# An antibody Fv against a helix and loop of an archaeal Lrp regulator

## The covered surface

The surface covered by this antibody Fv consists of one face of a helix, the loop that follows it, and parts of the neighbouring strands and a second helix. It belongs to an archaeal DNA-binding transcriptional regulator of the Lrp family, and it presents charged side chains, nonpolar patches and exposed backbone. All structures and outcomes described here are computed predictions, and none has been measured.

Target sequence: MSVGFVLINVTPGKERDVFDLLLKEPDIPEIYPLFGEYDLIAKVMVKDFDQLSDIVFNRIRKINGVTDTKTLTGGKF

Starting design: VH: QVQLVQSGAEVKKPGASVKVSCKASGYTDDGYRIHWVRQAPGQGLEWMGYISPNNGTTKYNEKFKGKATMTSDTSASTAYMELSSLRSDDTAVYYCARDERGFLGLPYWGQGTTVTVSS VL: DIVMTQSPSTLSASVGDRVTITCKASQSVSGLLAWYQQKPGKAPKLLISDASNLQSGVPSRFSGSGSGTEFTLTISSLQPDDFATYFCQQEYFQVATFGQGTKLEIK

Folding the sequences together gives this model.
């Protein structure tokens, strides 16, 4: 199980459209709007890192209005 | 052509438990959720929760937390919903339903499983 | 919790009538609302997703509209096959709630 937190920027005015689309992704159990440098944060939960990479590049970055993303992966203590 | 086939009707006594299965067949994409919806006799639809088989995450209607347990067996393409500590007011038809990535709503439904709780 | 309230609870109408069913949400659900038709002894059938997207195989006489807190399902000219119970459903933040239902009966 791999967990990634994806910070997402969107074209101004597209925040709600992108948010609503991401709510319909089964691999994204949590998504929140943000203030500051990024517009949204999504928690992505998949089997492995290859699937996390696939979600980011093929499901998130392909959405009309997504301008850039930053993926933060879980660390261990 | 996704089809959901549920296990057969169950008659139970108060205090028992029941486990309803929902087997998916046909072509499916890799991302989906299996929802459970109940309908008491003569009543409306009541959403119970879902499981995402791909990552094992669940969300429950607060009313059913501690009452319902949703699991899945990806190798068997089967989702399960178990009800514990059955009461007579748990008598209902229990549906499984499958969403589809990118759409809101439930386009695929099982045939329903009638659970009757009586002494 | 988001409460979905449908009106009317029962609607009597004749073949050929235009009918409208309203669903109100206790707080905004954006456009995240679906409509279902259910006939006795059968599972619900999805008619409309995302407030206004007509599902494949659903007749064009069905339409949906609305955003935020108020949504409508319209049947432009009732057919005999349309007498059923109708439910709205929201899924804001991936937590779903159904309305209590509207029974559409033949007059």

Binder residues carry the prefix HC (heavy chain) or LC (light chain), and residues without a prefix belong to the target. Numbering is sequential along each chain. The starting design is the first running best.

## Contacts around the junction of helix and loop

Variant 1 combines HC Ser52Val with LC Asp50Tyr and is expected to be a much weaker binder than the start. HC Ser52 only grazes Pro26, whereas LC Asp50 forms a salt bridge with Lys24 that a neutral tyrosine cannot keep. Losing this charge pair is a plausible cost, but the variant cannot be placed reliably on the target, and either substitution could be responsible.

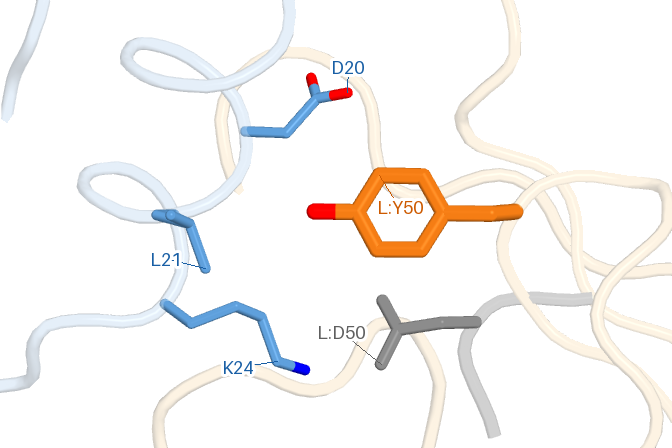
LC Asp50Tyr beside Asp20, Leu21 and Lys24, with the old side chain in gray, the new one in orange and target residues in blue. These views use one predicted model apiece and draw its polar contacts as dashes; the discussion ignores those that don't recur across predictions.

Variant 2, HC Arg33Leu with LC Leu32Asp, is strongly disfavored by the calculation. In the running best, HC Arg33 hydrogen-bonds to the backbone of Glu25 and rests on Pro26, while LC Leu32 lies against Asp20. The new contacts are uncertain, but a leucine side chain cannot donate that hydrogen bond, and an aspartate would bring negative charge close to Asp20.

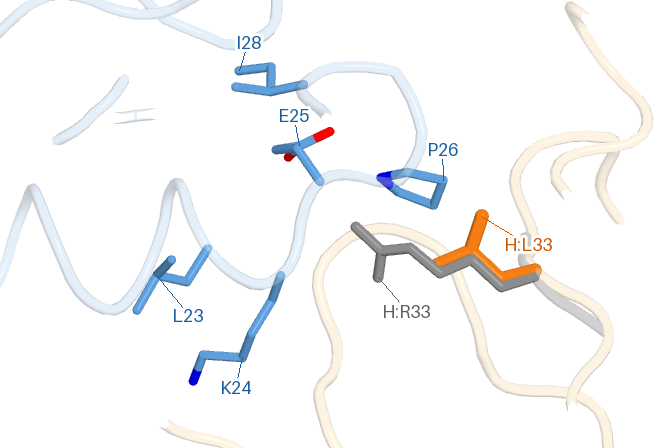
HC Arg33Leu, overlaid on the earlier pose, with Leu23, Lys24, Glu25, Pro26 and Ile28.

The single substitution in variant 3, LC Gln94Asp, is computed to be highly unfavorable. The glutamine hydrogen-bonds to the backbone of Leu23 and Ile28. Aspartate is shorter and has no hydrogen to offer a backbone carbonyl, which may explain why no dependable binding geometry emerges.

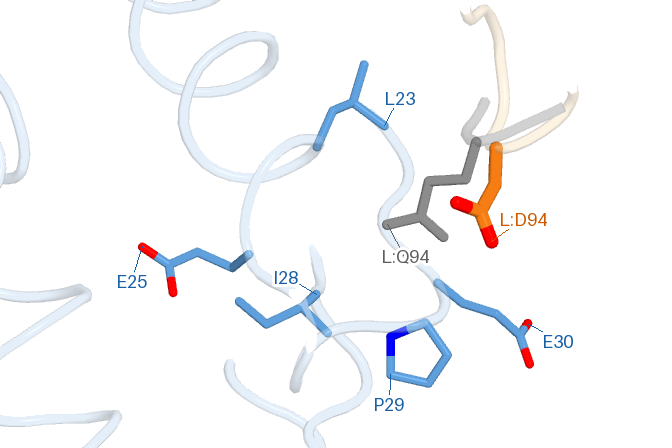
LC Gln94Asp, overlaid on the earlier pose, near Leu23, Ile28, Pro29 and Glu30.

Variant 4 carries LC Leu32His and is expected to be a weaker binder. A polar, flat ring replaces the aliphatic group that rests against Asp20. The ring may fit this space less well, although the modelled complex is too uncertain to show how.

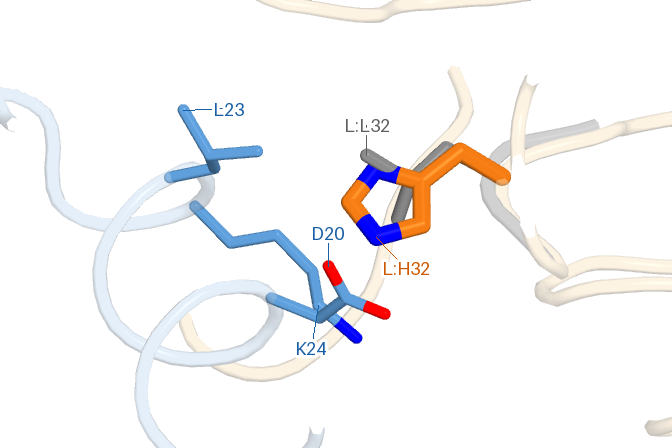
LC Leu32His, superimposed on the earlier pose, facing Asp20, Leu23 and Lys24.

HC Tyr32Phe and LC Gly31His, paired in variant 5, are disfavored by the calculation. HC Tyr32 makes only glancing contact with Pro26, and LC Gly31 has no consistent partner. With the variant's own placement unresolved, the contacts do not explain the loss.

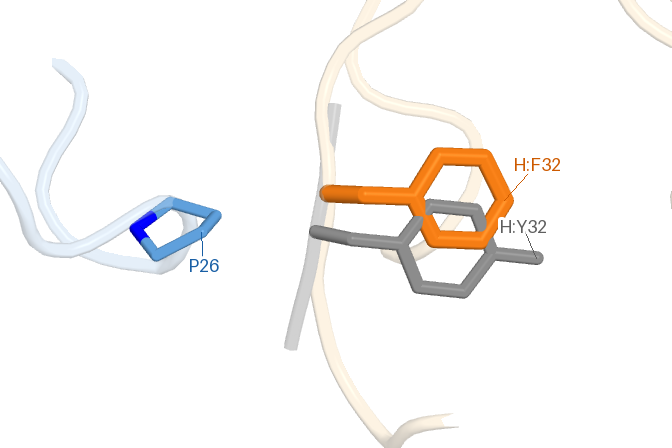
HC Tyr32Phe next to Pro26.

In variant 6, HC Ser52Ile alone is computed to be very unfavorable. The small serine sits at the edge of Pro26, and no trustworthy pose is obtained with isoleucine. A branched, nonpolar side chain may crowd this position, a reading that also fits the valine of variant 1.

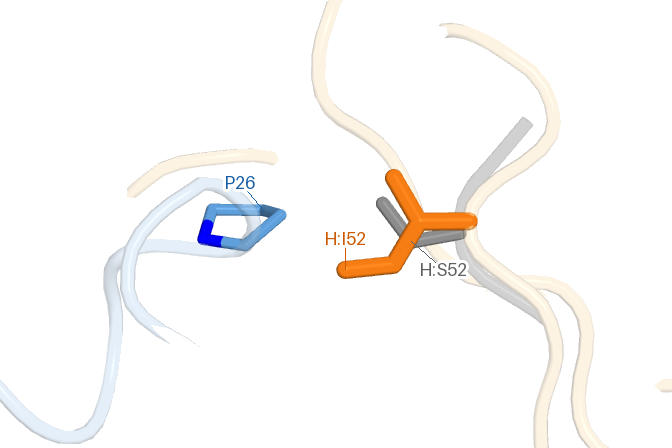
HC Ser52Ile next to Pro26.

Variant 7 joins HC Arg101His to HC Leu104Lys and is expected to bind far more weakly. HC Arg101 forms salt bridges with Glu25 and Asp27 and lies against Pro26 and Arg59, despite sharing the latter's charge. HC Leu104 brushes Lys24. The new arrangement is undetermined, but a short, mostly neutral histidine would probably forfeit the salt bridges, and the added lysine could repel Lys24.

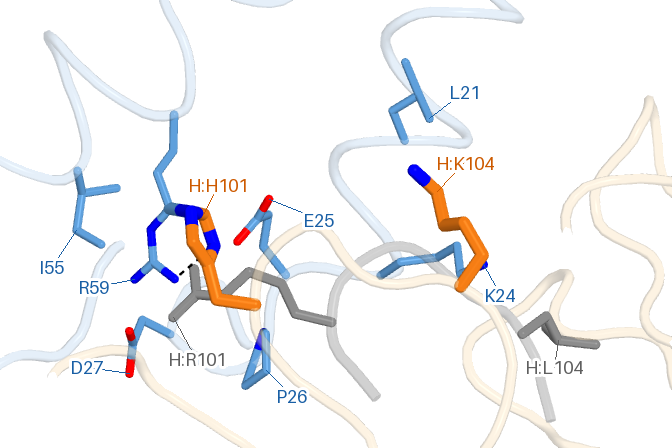
HC Arg101His and HC Leu104Lys among Lys24, Glu25, Pro26, Asp27 and Arg59.

Variant 8, HC Arg33Gln with HC Arg101Trp, is computed to be unfavorable. It removes both the arginine that bonds to the Glu25 backbone and the one that pairs with Glu25 and Asp27. No clear pose results, and the inference is that neutral replacements suit this acidic loop less well. The start remains the running best.

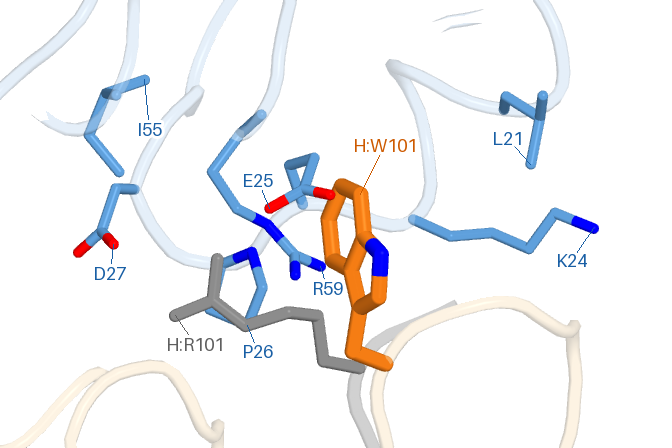
HC Arg101Trp, overlaid on the earlier pose, near Glu25, Pro26, Asp27, Ile55 and Arg59.

## The face of the target helix

Variant 9 introduces LC Tyr92Phe and LC Phe93Met, a pair disfavored by the calculation. In the running best, LC Tyr92 hydrogen-bonds to Arg16, and LC Phe93 leans on Phe19. One substitution removes the hydroxyl and the other the aromatic ring. Either loss could matter, and the variant's contacts cannot be assigned with confidence.

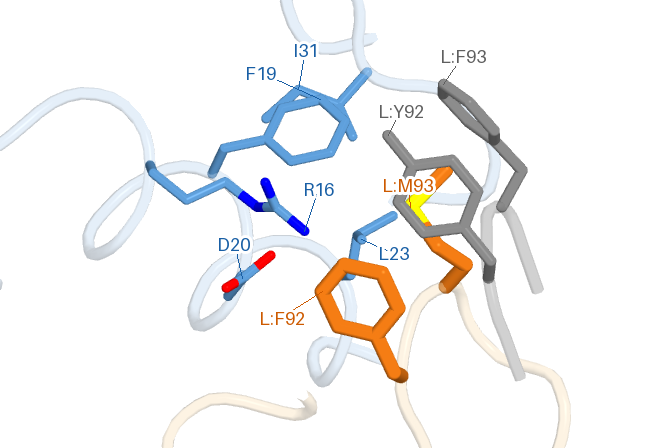
LC Tyr92Phe and LC Phe93Met with Arg16, Phe19, Asp20, Leu23 and Ile31.

With LC Phe93Tyr, variant 10 is expected to be a much stronger binder, and it becomes the running best. Tyrosine keeps the ring contact with Phe19, and the new interactions appear at neighbouring residues: LC Leu32 reaches Leu23, while LC Tyr92 meets Phe19 and hydrogen-bonds to Asp20. Since the added hydroxyl shows no hydrogen bond to the target, the benefit may come from a closer seating of the light chain along the helix.

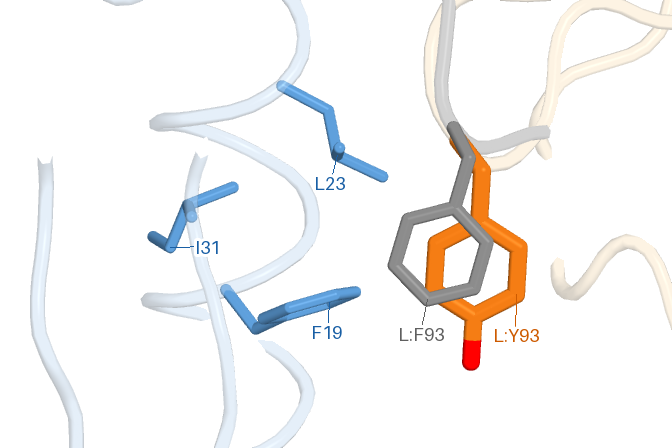
LC Phe93Tyr beside Phe19, Leu23 and Ile31.

Variant 11 adds LC Gly31Tyr, which is computed to be essentially neutral. Where glycine has no lasting contact, the ring lies across Asp20 and Lys24. The backbone of HC Gly102 gains a hydrogen bond to Lys24, and LC Leu32 trades its contact with Asp20 for one with Lys24. These extra contacts bring no evident net benefit, and the running best is unchanged.

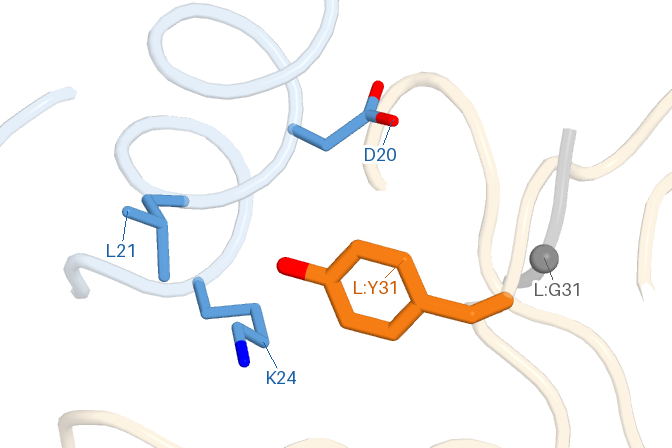
LC Gly31Tyr beside Asp20, Leu21 and Lys24.

HC Phe103Pro and HC Leu104Ile make variant 12 a weaker binder by prediction, and neither is retained. Both original residues only skim Lys24, as does the proline. The isoleucine and LC Leu32 now press against Lys24, but the backbone-to-backbone hydrogen bond between HC Gly102 and Lys24 disappears. The pair may reshape CDR-H3 at a cost that the added side-chain contact does not repay.

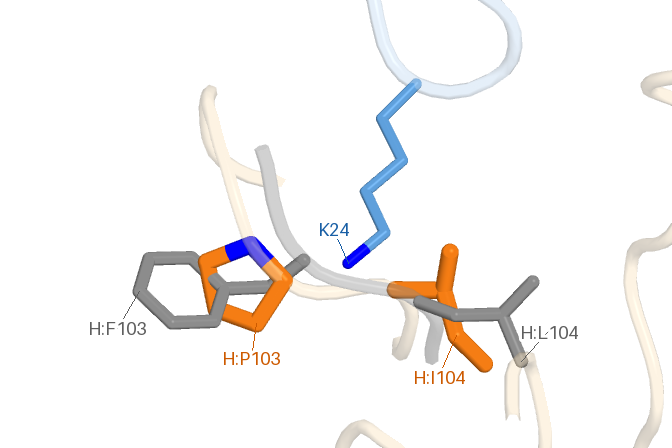
HC Phe103Pro and HC Leu104Ile around Lys24.

## The target loop and its flanks

Variant 13, HC Thr57Val, is favored by the calculation and is carried forward alongside LC Phe93Tyr. Threonine and valine are nearly identical in shape, and both sit against Pro29 and Met45. As the partners are unchanged, the likely advantage is that a methyl group suits this nonpolar patch better than a hydroxyl, which is costly to remove from water.

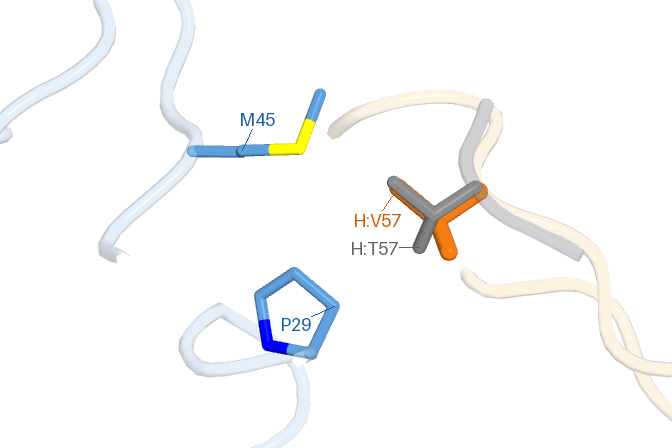
HC Thr57Val against Pro29 and Met45.

Together, HC Arg101Tyr and LC Gln94Arg in variant 14 are computed to be strongly unfavorable, so the running best stands. The tyrosine still touches Glu25 and Arg59, but it lacks the salt bridges to Glu25 and Asp27 and the contact with Pro26. LC Arg94 keeps the hydrogen bonds to the backbone of Leu23 and Ile28 and adds one to that of Pro29, while HC Lys59 loses its own bond there. The backbone pairing of HC Gly102 with Lys24 also goes, as does the contact of LC Leu32 with Asp20. Lost charge pairing and disturbance by the longer LC side chain may both contribute.

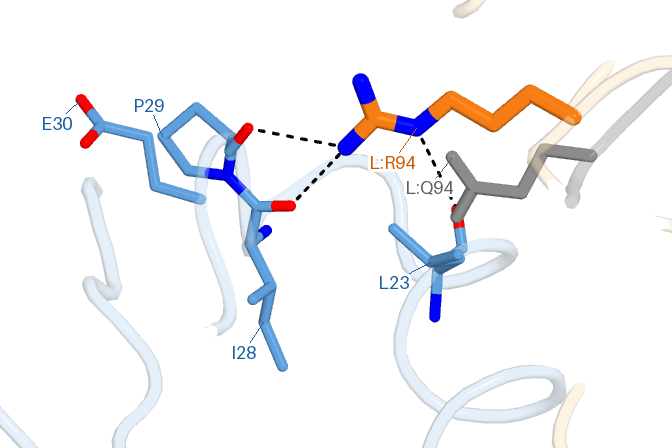
LC Gln94Arg with Leu23, Ile28, Pro29 and Glu30, the old binder overlaid on the new pose.

Variant 15 pairs HC Gly31Ser with LC Gly31Tyr and is expected to be a stronger binder, replacing the running best. HC Gly31 scarcely reaches Pro26, whereas the serine rests against it and hydrogen-bonds to Asp27. LC Tyr31 again covers Asp20 and Lys24, now with a hydrogen bond to the lysine. Elsewhere, HC Asn54 gains a hydrogen bond to Gln51 and the HC Gly102 backbone gains one to Lys24, while LC Leu32 leaves Asp20. The neutral result of variant 11 suggests that the serine or the combination matters, but the serine is never tested alone and the background now includes HC Val57.

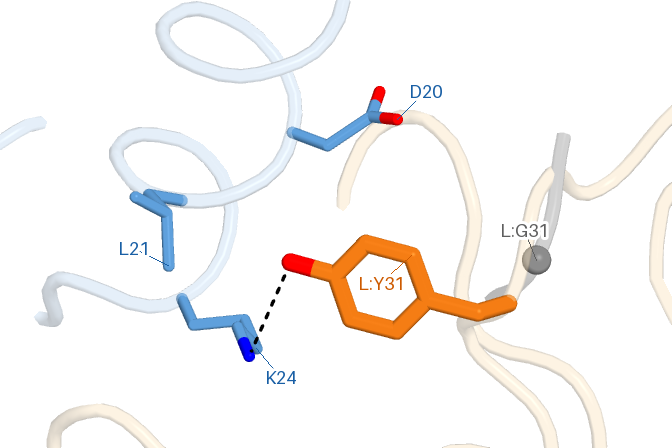
LC Gly31Tyr with Asp20, Leu21 and Lys24.

## The interface as a whole

Variant 15 is the best design overall and is expected to be a far stronger binder than the start. It carries HC Gly31Ser, HC Thr57Val, LC Gly31Tyr and LC Phe93Tyr.

Final design: VH: QVQLVQSGAEVKKPGASVKVSCKASGYTDDSYRIHWVRQAPGQGLEWMGYISPNNGVTKYNEKFKGKATMTSDTSASTAYMELSSLRSDDTAVYYCARDERGFLGLPYWGQGTTVTVSS VL: DIVMTQSPSTLSASVGDRVTITCKASQSVSYLLAWYQQKPGKAPKLLISDASNLQSGVPSRFSGSGSGTEFTLTISSLQPDDFATYFCQQEYYQVATFGQGTKLEIK

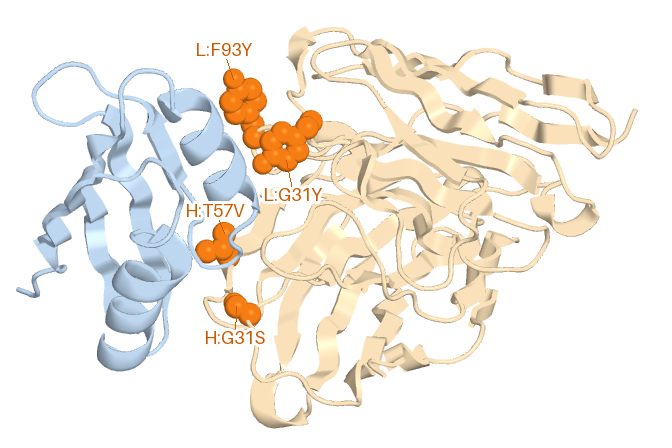
The whole final complex, with the target in pale blue, the binder in pale orange and the side chains that differ from the start as orange spheres.

Along the helix, the predictions favor tyrosines at LC 92 and LC 93 against Phe19, leucine at LC 32, and an acidic partner for Lys24 at LC 50. Along the loop, they favor hydrogen-bond donors facing the exposed backbone, notably LC Gln94 and HC Arg33, together with HC Arg101 opposite Glu25 and Asp27. A small nonpolar residue at HC 57 suits Pro29 and Met45, and HC Ser31 with LC Tyr31 extends the contact as a pair. The evidence is most direct for LC 32, LC 93, LC 94, HC 52 and HC 57, where single substitutions change the outcome. The calculations argue against aspartate at LC 94, histidine at LC 32 and branched bulk at HC 52, and against combinations that remove the HC arginines facing the loop or break the backbone hydrogen bond between HC Gly102 and Lys24.